# A helical minibinder against a Flavobacteriaceae DUF4178 protein

A lone phenylalanine stands out among the many glutamates and aspartates of the site examined here, on a DUF4178 domain-containing protein from Flavobacteriaceae.

Target sequence: MFGKKEIFKLDKLKEGFTFKLKKAIWRISEIAEYDWNGDGRSIEYILKSEKSEEAFLEVEVLKGDYEIYFSKAISLDDYILRDAINTEEVIVFNDQFFLEEHYKGAYKNLTNRGSWENLKSYMFYNKSDDVLTIEDWGDGKYEVFYGEEIKTKSIKKITPN

Starting minibinder, 63 residues: MRRLRKLIDALVRIIDRSERDFRRIIREGGGDNPEAIREAAERLIARVARQLRKVVKYLEALQ

The predicted pose of the binder on its target:
């Protein structure tokens, strides 16, 4: 018994789609877009697990490949975040992170038909290539994510709604 | 081209950071701490390799 497998483009998934990643099944609840003012564009999927955990999958398309990050939001005090941005380093979970990349751009939630909102993003890496991302939304508002780059093949069993 | 410039800027940033780390190690412990110097060099190599892989991935995507 043979059938053709559907091949899904990772940047073209829709709300309600599910997939397997990190030993869990994730459902896309919302879709958003980053626009980094000529330094890149990416799609973000806001994910919910079977246990109602939230996670984020950010996908940037390169010709013939993808750059993919999987992360979860964490909470750190604002003064730690401001100090990390100023000194370009931070200790989180007993590990040293160093700032390597930063971008200025905007974000729009496509599912909720939101407006474009400006932000700066600062990506810190530790020795294991974990990624700590600090997003500065202005007016003292920060969001922080802990995650890693993953390979396309880690995303399995993509299933439409 | 903007993305490549950003990746190269990140590489330069890593090198500049590592140079500051080496100066700090020498200032704080002098030249008699070879293990601290070795650890700093290993971190530099790992960071450079990571960014070079990103540069290679980007250049391959342009082909």
């Amino acid at each position: 018994m043979f059938g053709k497998k559907e091949i899904f483009k990772l940047d073209k998934l829709k709300e309600g789609f599910t997939f397997k990643l990190k030993k869990a099944i994730w459902r896309i609840s919302e879709i958003a877009e980053y626009d980094w003012n000529g330094d890149g564009r990416s799609i973000e999927y806001i994910l919910k697990s079977e246990k109602s955990e939230e996670a984020f999958l950010e996908v940037e398309v390169l010709k013939g490949d993808y750059e993919i990050y999987f992360s979860k939001a964490i909470s750190l005090d604002d003064y730690i975040l401001r100090d990390a941005i100023n000194t370009e380093e931070v200790i989180v979970f007993n590990d040293q992170f160093f700032l390597e990349e930063h971008y200025k751009g905007a974000y729009k939630n496509l599912t909720n038909r939101g407006s474009w909102e400006n932000l700066k993003s600062y990506m810190f890496y530790n020795k294991s290539d974990d990624v700590l991302t600090i997003e500065d939304w202005g007016d003292g508002k920060y969001e922080v994510f802990y995650g890693e780059e993953i390979k396309t093949k880690s995303i399995k069993k993509i299933t439409p709604n | 081209m903007r993305r490549l410039r950003k990746l190269i800027d990140a590489l330069v940033r890593i090198i500049d950071r590592s140079e500051r780390d080496f100066r700090r190690i020498i200032r704080e412990g002098g030249g008699d701490n070879p293990e601290a110097i070795r650890e700093a060099a290993e971190r530099l190599i790992a960071r450079v390799a990571r960014q070079l892989r990103k540069v290679v991935k980007y250049l391959e995507a342009l082909q």

All structures and outcomes are predictions, with no measured affinities behind them. Each candidate carries mutations in the binder and is compared with the baseline, the best design up to that point.

## The surface around target Lys127

R43I, in helix 2, ranks better and becomes the baseline. The starting design has no reliable placement on the target, whereas this candidate docks with Ile43 against target Lys127. Removing a positive charge near that lysine may relieve repulsion.

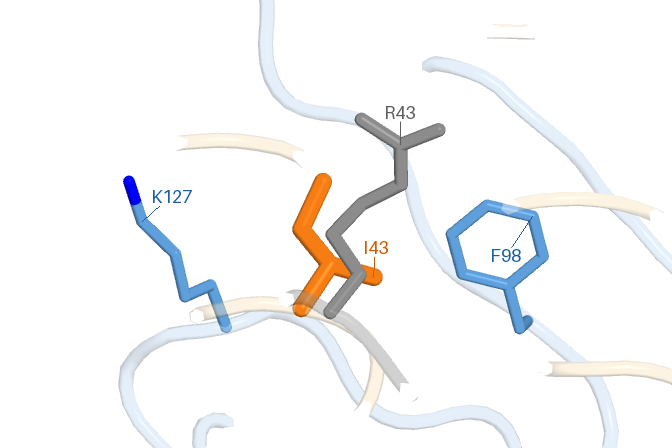
R43I near target Phe98 and Lys127, with the old side chain gray, the new one orange and target residues blue. Dashes in these pictures mark polar contacts in a single prediction; the text goes by what most predictions agree on, which may be fewer bonds.

A10S in helix 1 with R50K in helix 2 ranks far worse, and the docking becomes uncertain. In the baseline, binder Ala10 only grazes target Glu100, while Arg50 forms salt bridges with target Glu100 and Asp129, rests on Tyr125 and hydrogen-bonds to the Asn126 backbone. Lysine keeps the charge but probably cannot reproduce the network of arginine's broad guanidinium group.

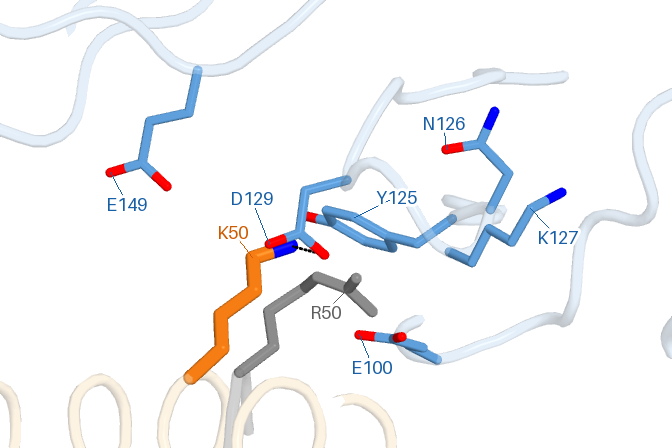
R50K among target Glu100, Tyr125, Asn126 and Asp129.

E42R with I43E, both in helix 2, leaves the ranking essentially unchanged and is not kept. Binder position 42 loses its faint contact with target Lys127, and Glu43 lies against that lysine as isoleucine did. Binder Arg47 gains a salt bridge to target Glu100, while Arg50 loses its backbone hydrogen bond. Position 43 apparently need not be hydrophobic.

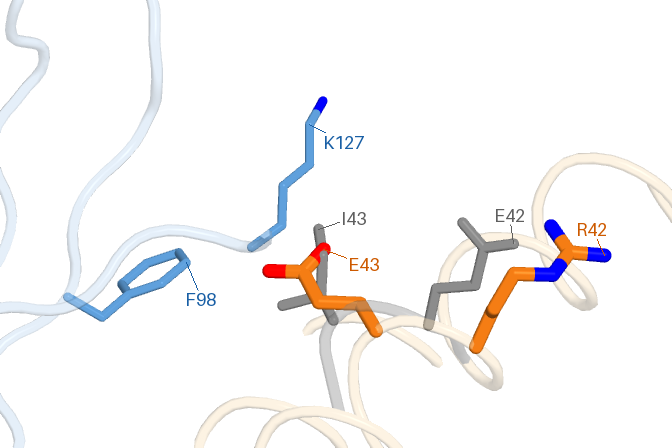
I43E and E42R beside target Phe98 and Lys127.

## The target's Asp39 loop and acidic strands

With R3D in helix 1 and R47K in helix 2, the candidate is far less likely to bind, by the model, and has no dependable pose. Binder Arg3 had paired with target Glu60 and Glu67 and hydrogen-bonded to the Asp39 backbone, while Arg47 lay on target Phe98. Aspartate is plausibly repelled by this acidic patch, although R47K may contribute.

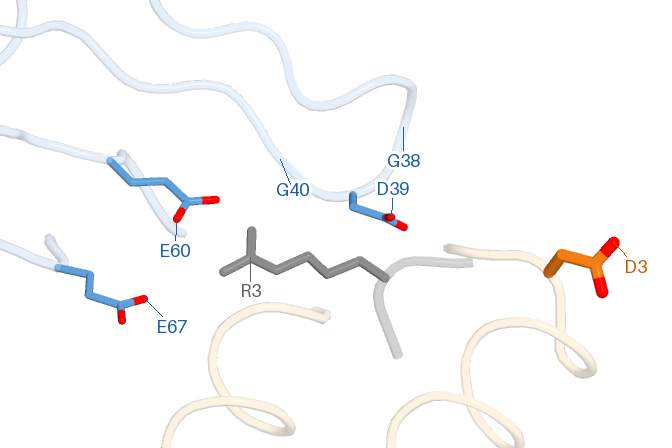
R3D overlaid on the baseline pose, near target Asp39, Glu60 and Glu67.

The helix 1 pair R3W and R17M ranks worse. No convincing complex emerges once both charges are gone. Tryptophan cannot replace the salt bridges of binder Arg3, nor methionine those from Arg17 to target Glu88 and Glu89, so either loss could be responsible.

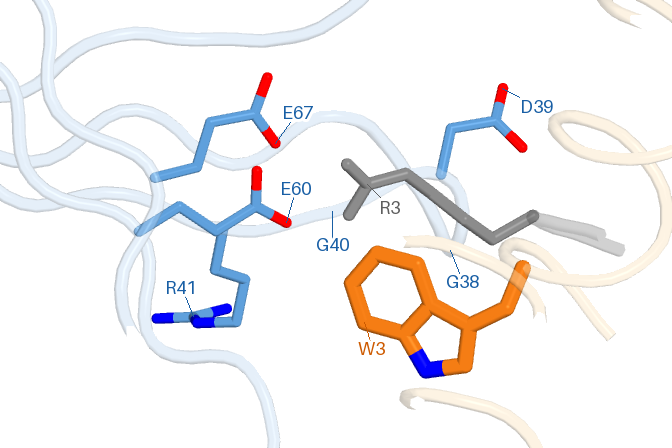
R3W overlaid on the baseline pose, near target Asp39, Arg41, Glu60 and Glu67.

K6R in helix 1 and K57R in helix 2 rank about level with the baseline, which stays. Binder Arg6 keeps the salt bridge to target Asp39 and adds a hydrogen bond to Tyr103. Binder Arg57 remains against target Leu62 but trades Asp65 for Glu67 and Glu149. Either basic residue seems to serve at these positions.

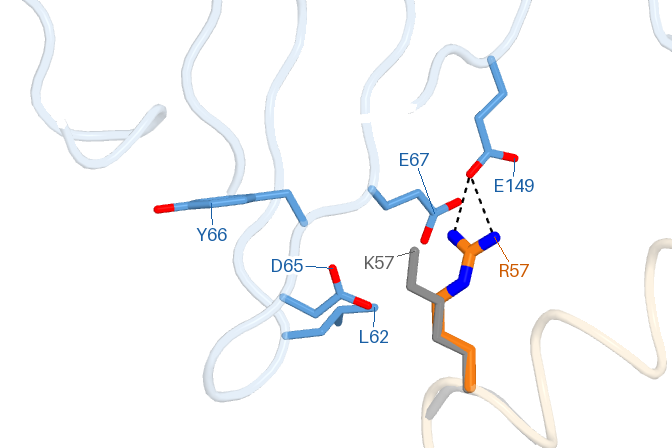
K57R among target Leu62, Asp65, Glu67 and Glu149.

Combining K6M with R50F is predicted to diminish binding sharply, leaving no well-defined binding mode. Neither replacement can form the salt bridges that tied binder Lys6 to target Asp39 and binder Arg50 to target Glu100 and Asp129. Nonpolar packing is probably a poor substitute beside these carboxylates.

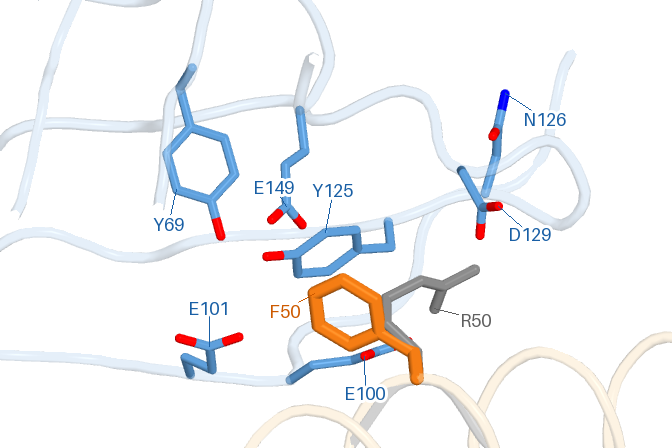
R50F overlaid on the baseline pose, near target Glu100, Tyr125 and Asp129.

## Around target Glu88, Phe98 and Glu100

R47E and A61D, both in helix 2, rank far lower, with no trustworthy placement. Binder Arg47 had rested on target Phe98, and binder Ala61 on target Leu62 and Lys63. Both mutations bring negative charge toward an acidic surface, a likely source of repulsion.

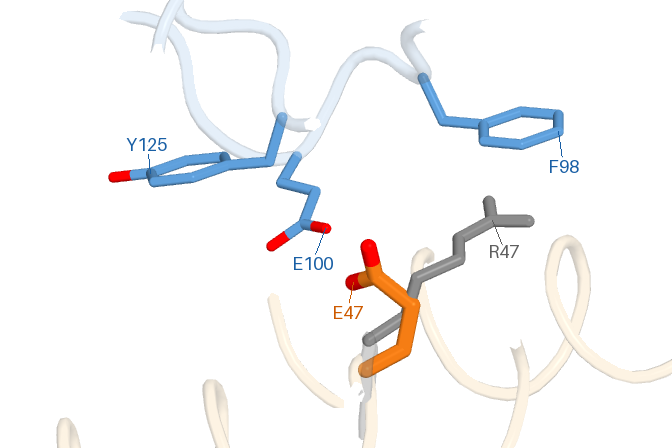
R47E overlaid on the baseline pose, near target Phe98, Glu100 and Tyr125.

A10S with R17K ranks higher, and both are carried forward. Binder Ser10 only brushes target Glu100, as alanine did. Binder Lys17 leans on target Glu88 without arginine's salt bridges, and Arg47 gains packing against target Glu100. These contacts do not readily explain the gain, but serine's acceptance here points to R50K as the earlier liability.

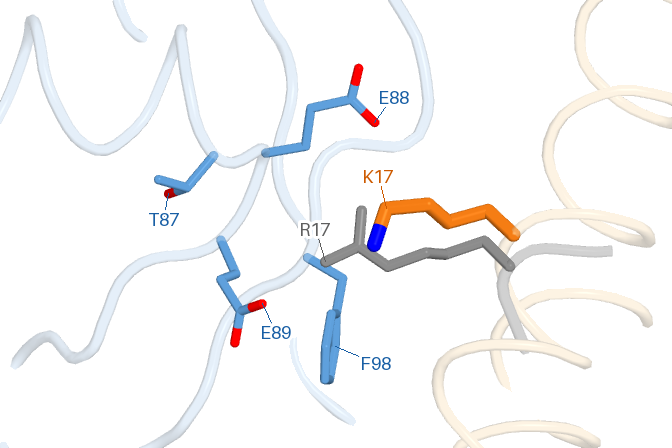
R17K beside target Thr87, Glu88, Glu89 and Phe98.

The candidate bearing R24K in helix 1 and R47Y in helix 2 ranks far worse and cannot be placed reliably. Binder Arg24 had paired with target Glu89, and Arg47 lay across target Phe98 and Glu100. Tyrosine might suit the aromatic ring but offers the glutamate no countercharge; its effect cannot be separated from that of R24K.

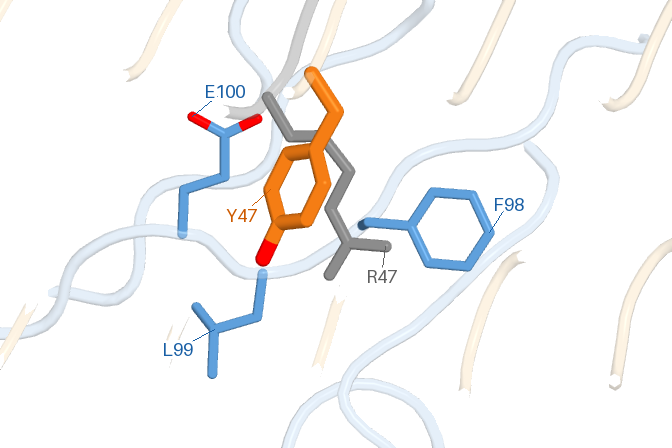
R47Y beside target Phe98, Leu99 and Glu100.

R3K and R13S, in helix 1, are predicted to boost binding and enter the baseline. Binder Lys3 preserves the salt bridge to target Glu60 and the hydrogen bond to the Asp39 backbone. Binder Ser13 gives up arginine's pairing with target Glu88, and an unfavorable approach of binder Asp21 to target Glu89 disappears. That relief may help, though the cause is unclear.

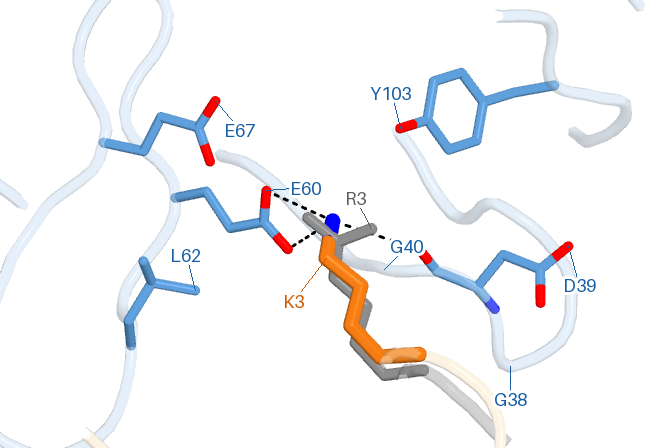
R3K near target Asp39, Glu60, Glu67 and Tyr103.

I43T together with R47G ranks lower. Binder Thr43 maintains the contact that Ile43 now makes with target Phe98, but Gly47 leaves that ring and scarcely reaches Glu100. Lost packing and glycine's weak helix propensity are both plausible costs.

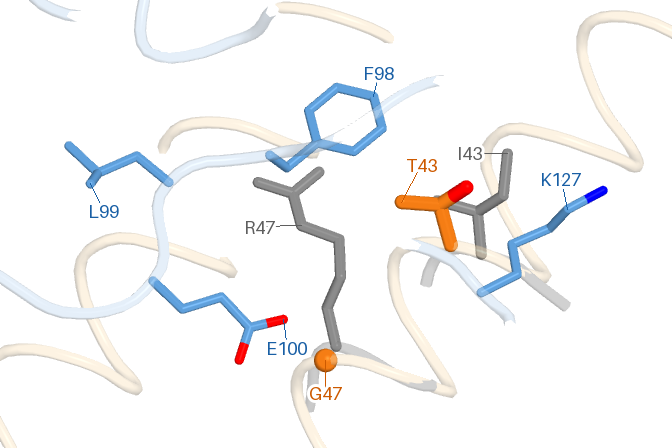
R47G and I43T near target Phe98, Glu100 and Lys127.

The double mutation R47L and R50L makes binding much less likely, by the model, and yields no settled pose. Leucine favors helices but cannot supply the salt bridges from binder Arg50 to target Glu100 and Asp129. With binder Arg47 also gone, target Glu100 loses both of these positive neighbors, which probably compounds the damage.

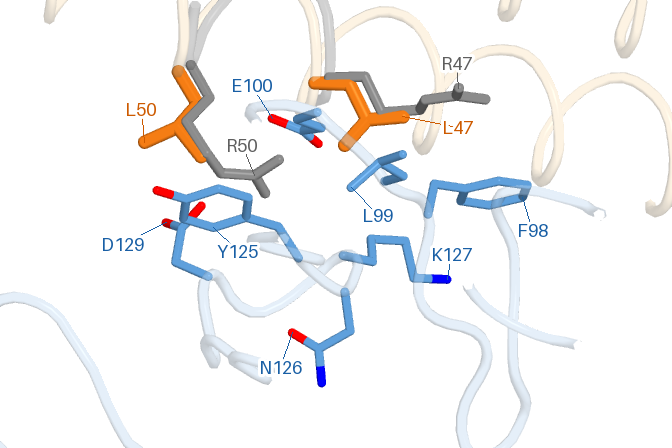
R50L and R47L overlaid on the baseline pose, near target Phe98, Glu100 and Asp129.

## From target Asn126 to Glu67

L7H in helix 1 with A46Y in helix 2 ranks better, and the baseline takes both. Binder His7 reaches target Glu101, whereas leucine had no lasting contact. Binder Tyr46 extends alanine's contact with target Lys127 to Asn126, and binder Lys3 and Lys6 gain salt bridges to target Glu67 and Asp39, respectively. Broader coverage may explain the gain, though neither mutation is tested alone.

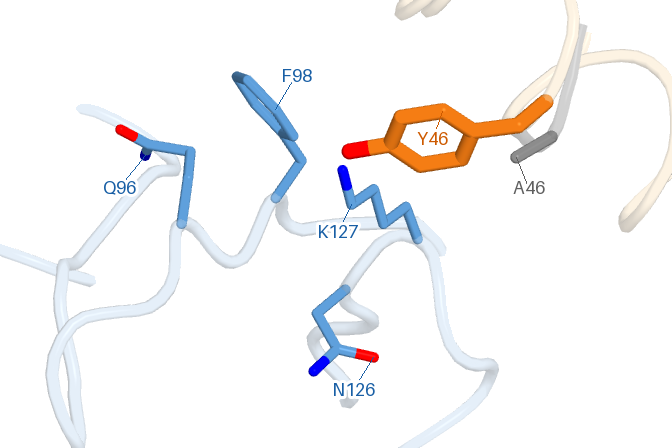
A46Y among target Gln96, Phe98, Asn126 and Lys127.

R50H plus Y58W ranks far lower. Binder His50 still hydrogen-bonds to target Glu100 but lacks arginine's salt bridges and its bond to the Asn126 backbone. In helix 2, Trp58 stays against target Leu62 but loses tyrosine's hydrogen bonds to Glu60 and Glu67. Packing apparently fails to compensate for the lost polar interactions.

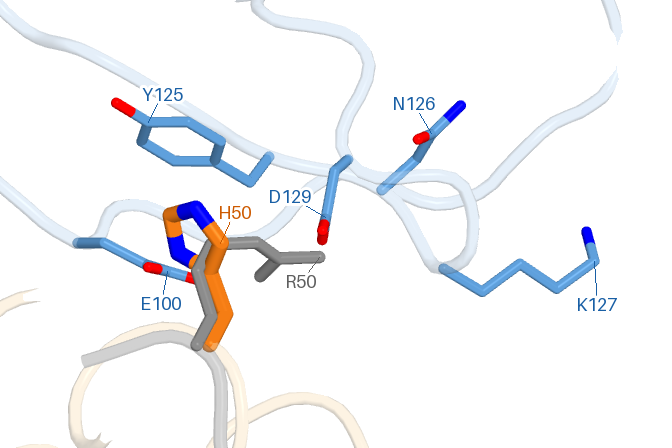
R50H among target Glu100, Tyr125, Asn126 and Asp129.

R47N with K54I is predicted to diminish binding greatly, and no credible docking remains. Binder Lys54, in helix 2, had bridged target Glu67, Glu101 and Glu149 and hydrogen-bonded to Tyr69. Binder Arg47 had paired with target Glu100 and bonded to the Leu99 backbone. Shorter, neutral side chains presumably leave these acids without partners.

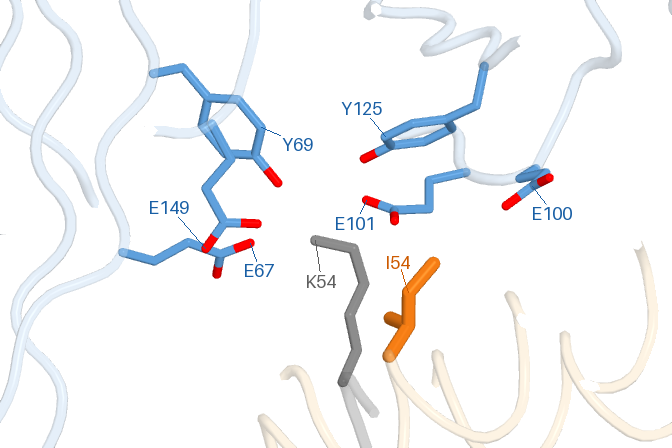
K54I overlaid on the baseline pose, near target Glu67, Tyr69, Glu101 and Glu149.

E39N and Y58Q, both in helix 2, rank higher and are retained. Binder position 39 makes no persistent contact before or after, and Gln58 only skims target Leu62 and Glu67, giving up tyrosine's hydrogen bonds. The contacts do not account for the improvement, although removing a negative charge may suit this acidic target. Because Tyr58 appears dispensable, R50H is the likelier cause of the earlier drop with Y58W.

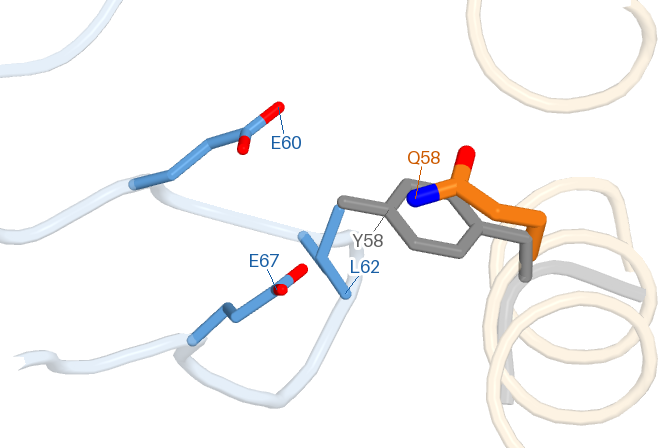
Y58Q beside target Glu60, Leu62 and Glu67.

## The whole interface

The best design combines R3K, L7H, A10S, R13S, R17K, E39N, R43I, A46Y and Y58Q. It ranks far better than the start and has a confidently predicted interface.

Final sequence: MRKLRKHIDSLVSIIDKSERDFRRIIREGGGDNPEAIRNAAEILIYRVARQLRKVVKQLEALQ

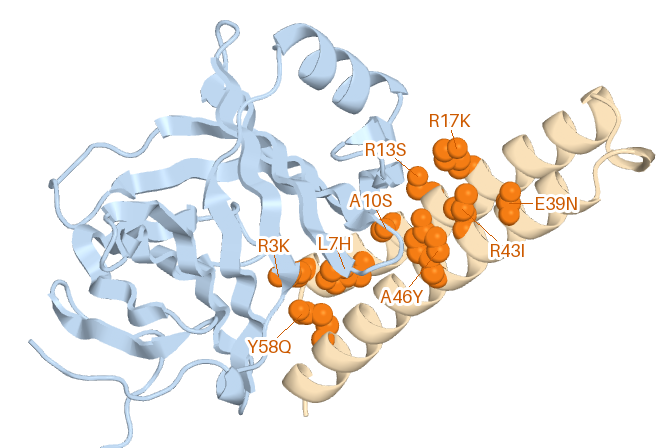
The final complex, with the target pale blue, the binder pale orange and side chains that differ from the start as orange spheres.

The predictions favor long, positively charged side chains along helix 2. Binder Arg47 spans target Phe98 and Glu100, Arg50 links target Glu100 and Asp129, and Lys54 sits among target Glu67, Glu101 and Glu149. Every candidate that replaces one of these ranks lower, even with lysine for arginine, although each carries a second mutation.

Around this core, the predictions accept lysine or arginine at binder positions 3, 6, 17 and 57, facing target Glu60, Asp39, Glu89 and Glu149, respectively. They favor replacing arginine at binder position 43, where isoleucine rests on target Phe98, and pairing binder His7 with Tyr46 to reach target Glu101 and Asn126. The changes they disfavor, as tested in pairs, are acidic residues at binder positions 3, 47 and 61, and above all short or hydrophobic replacements for the central basic side chains.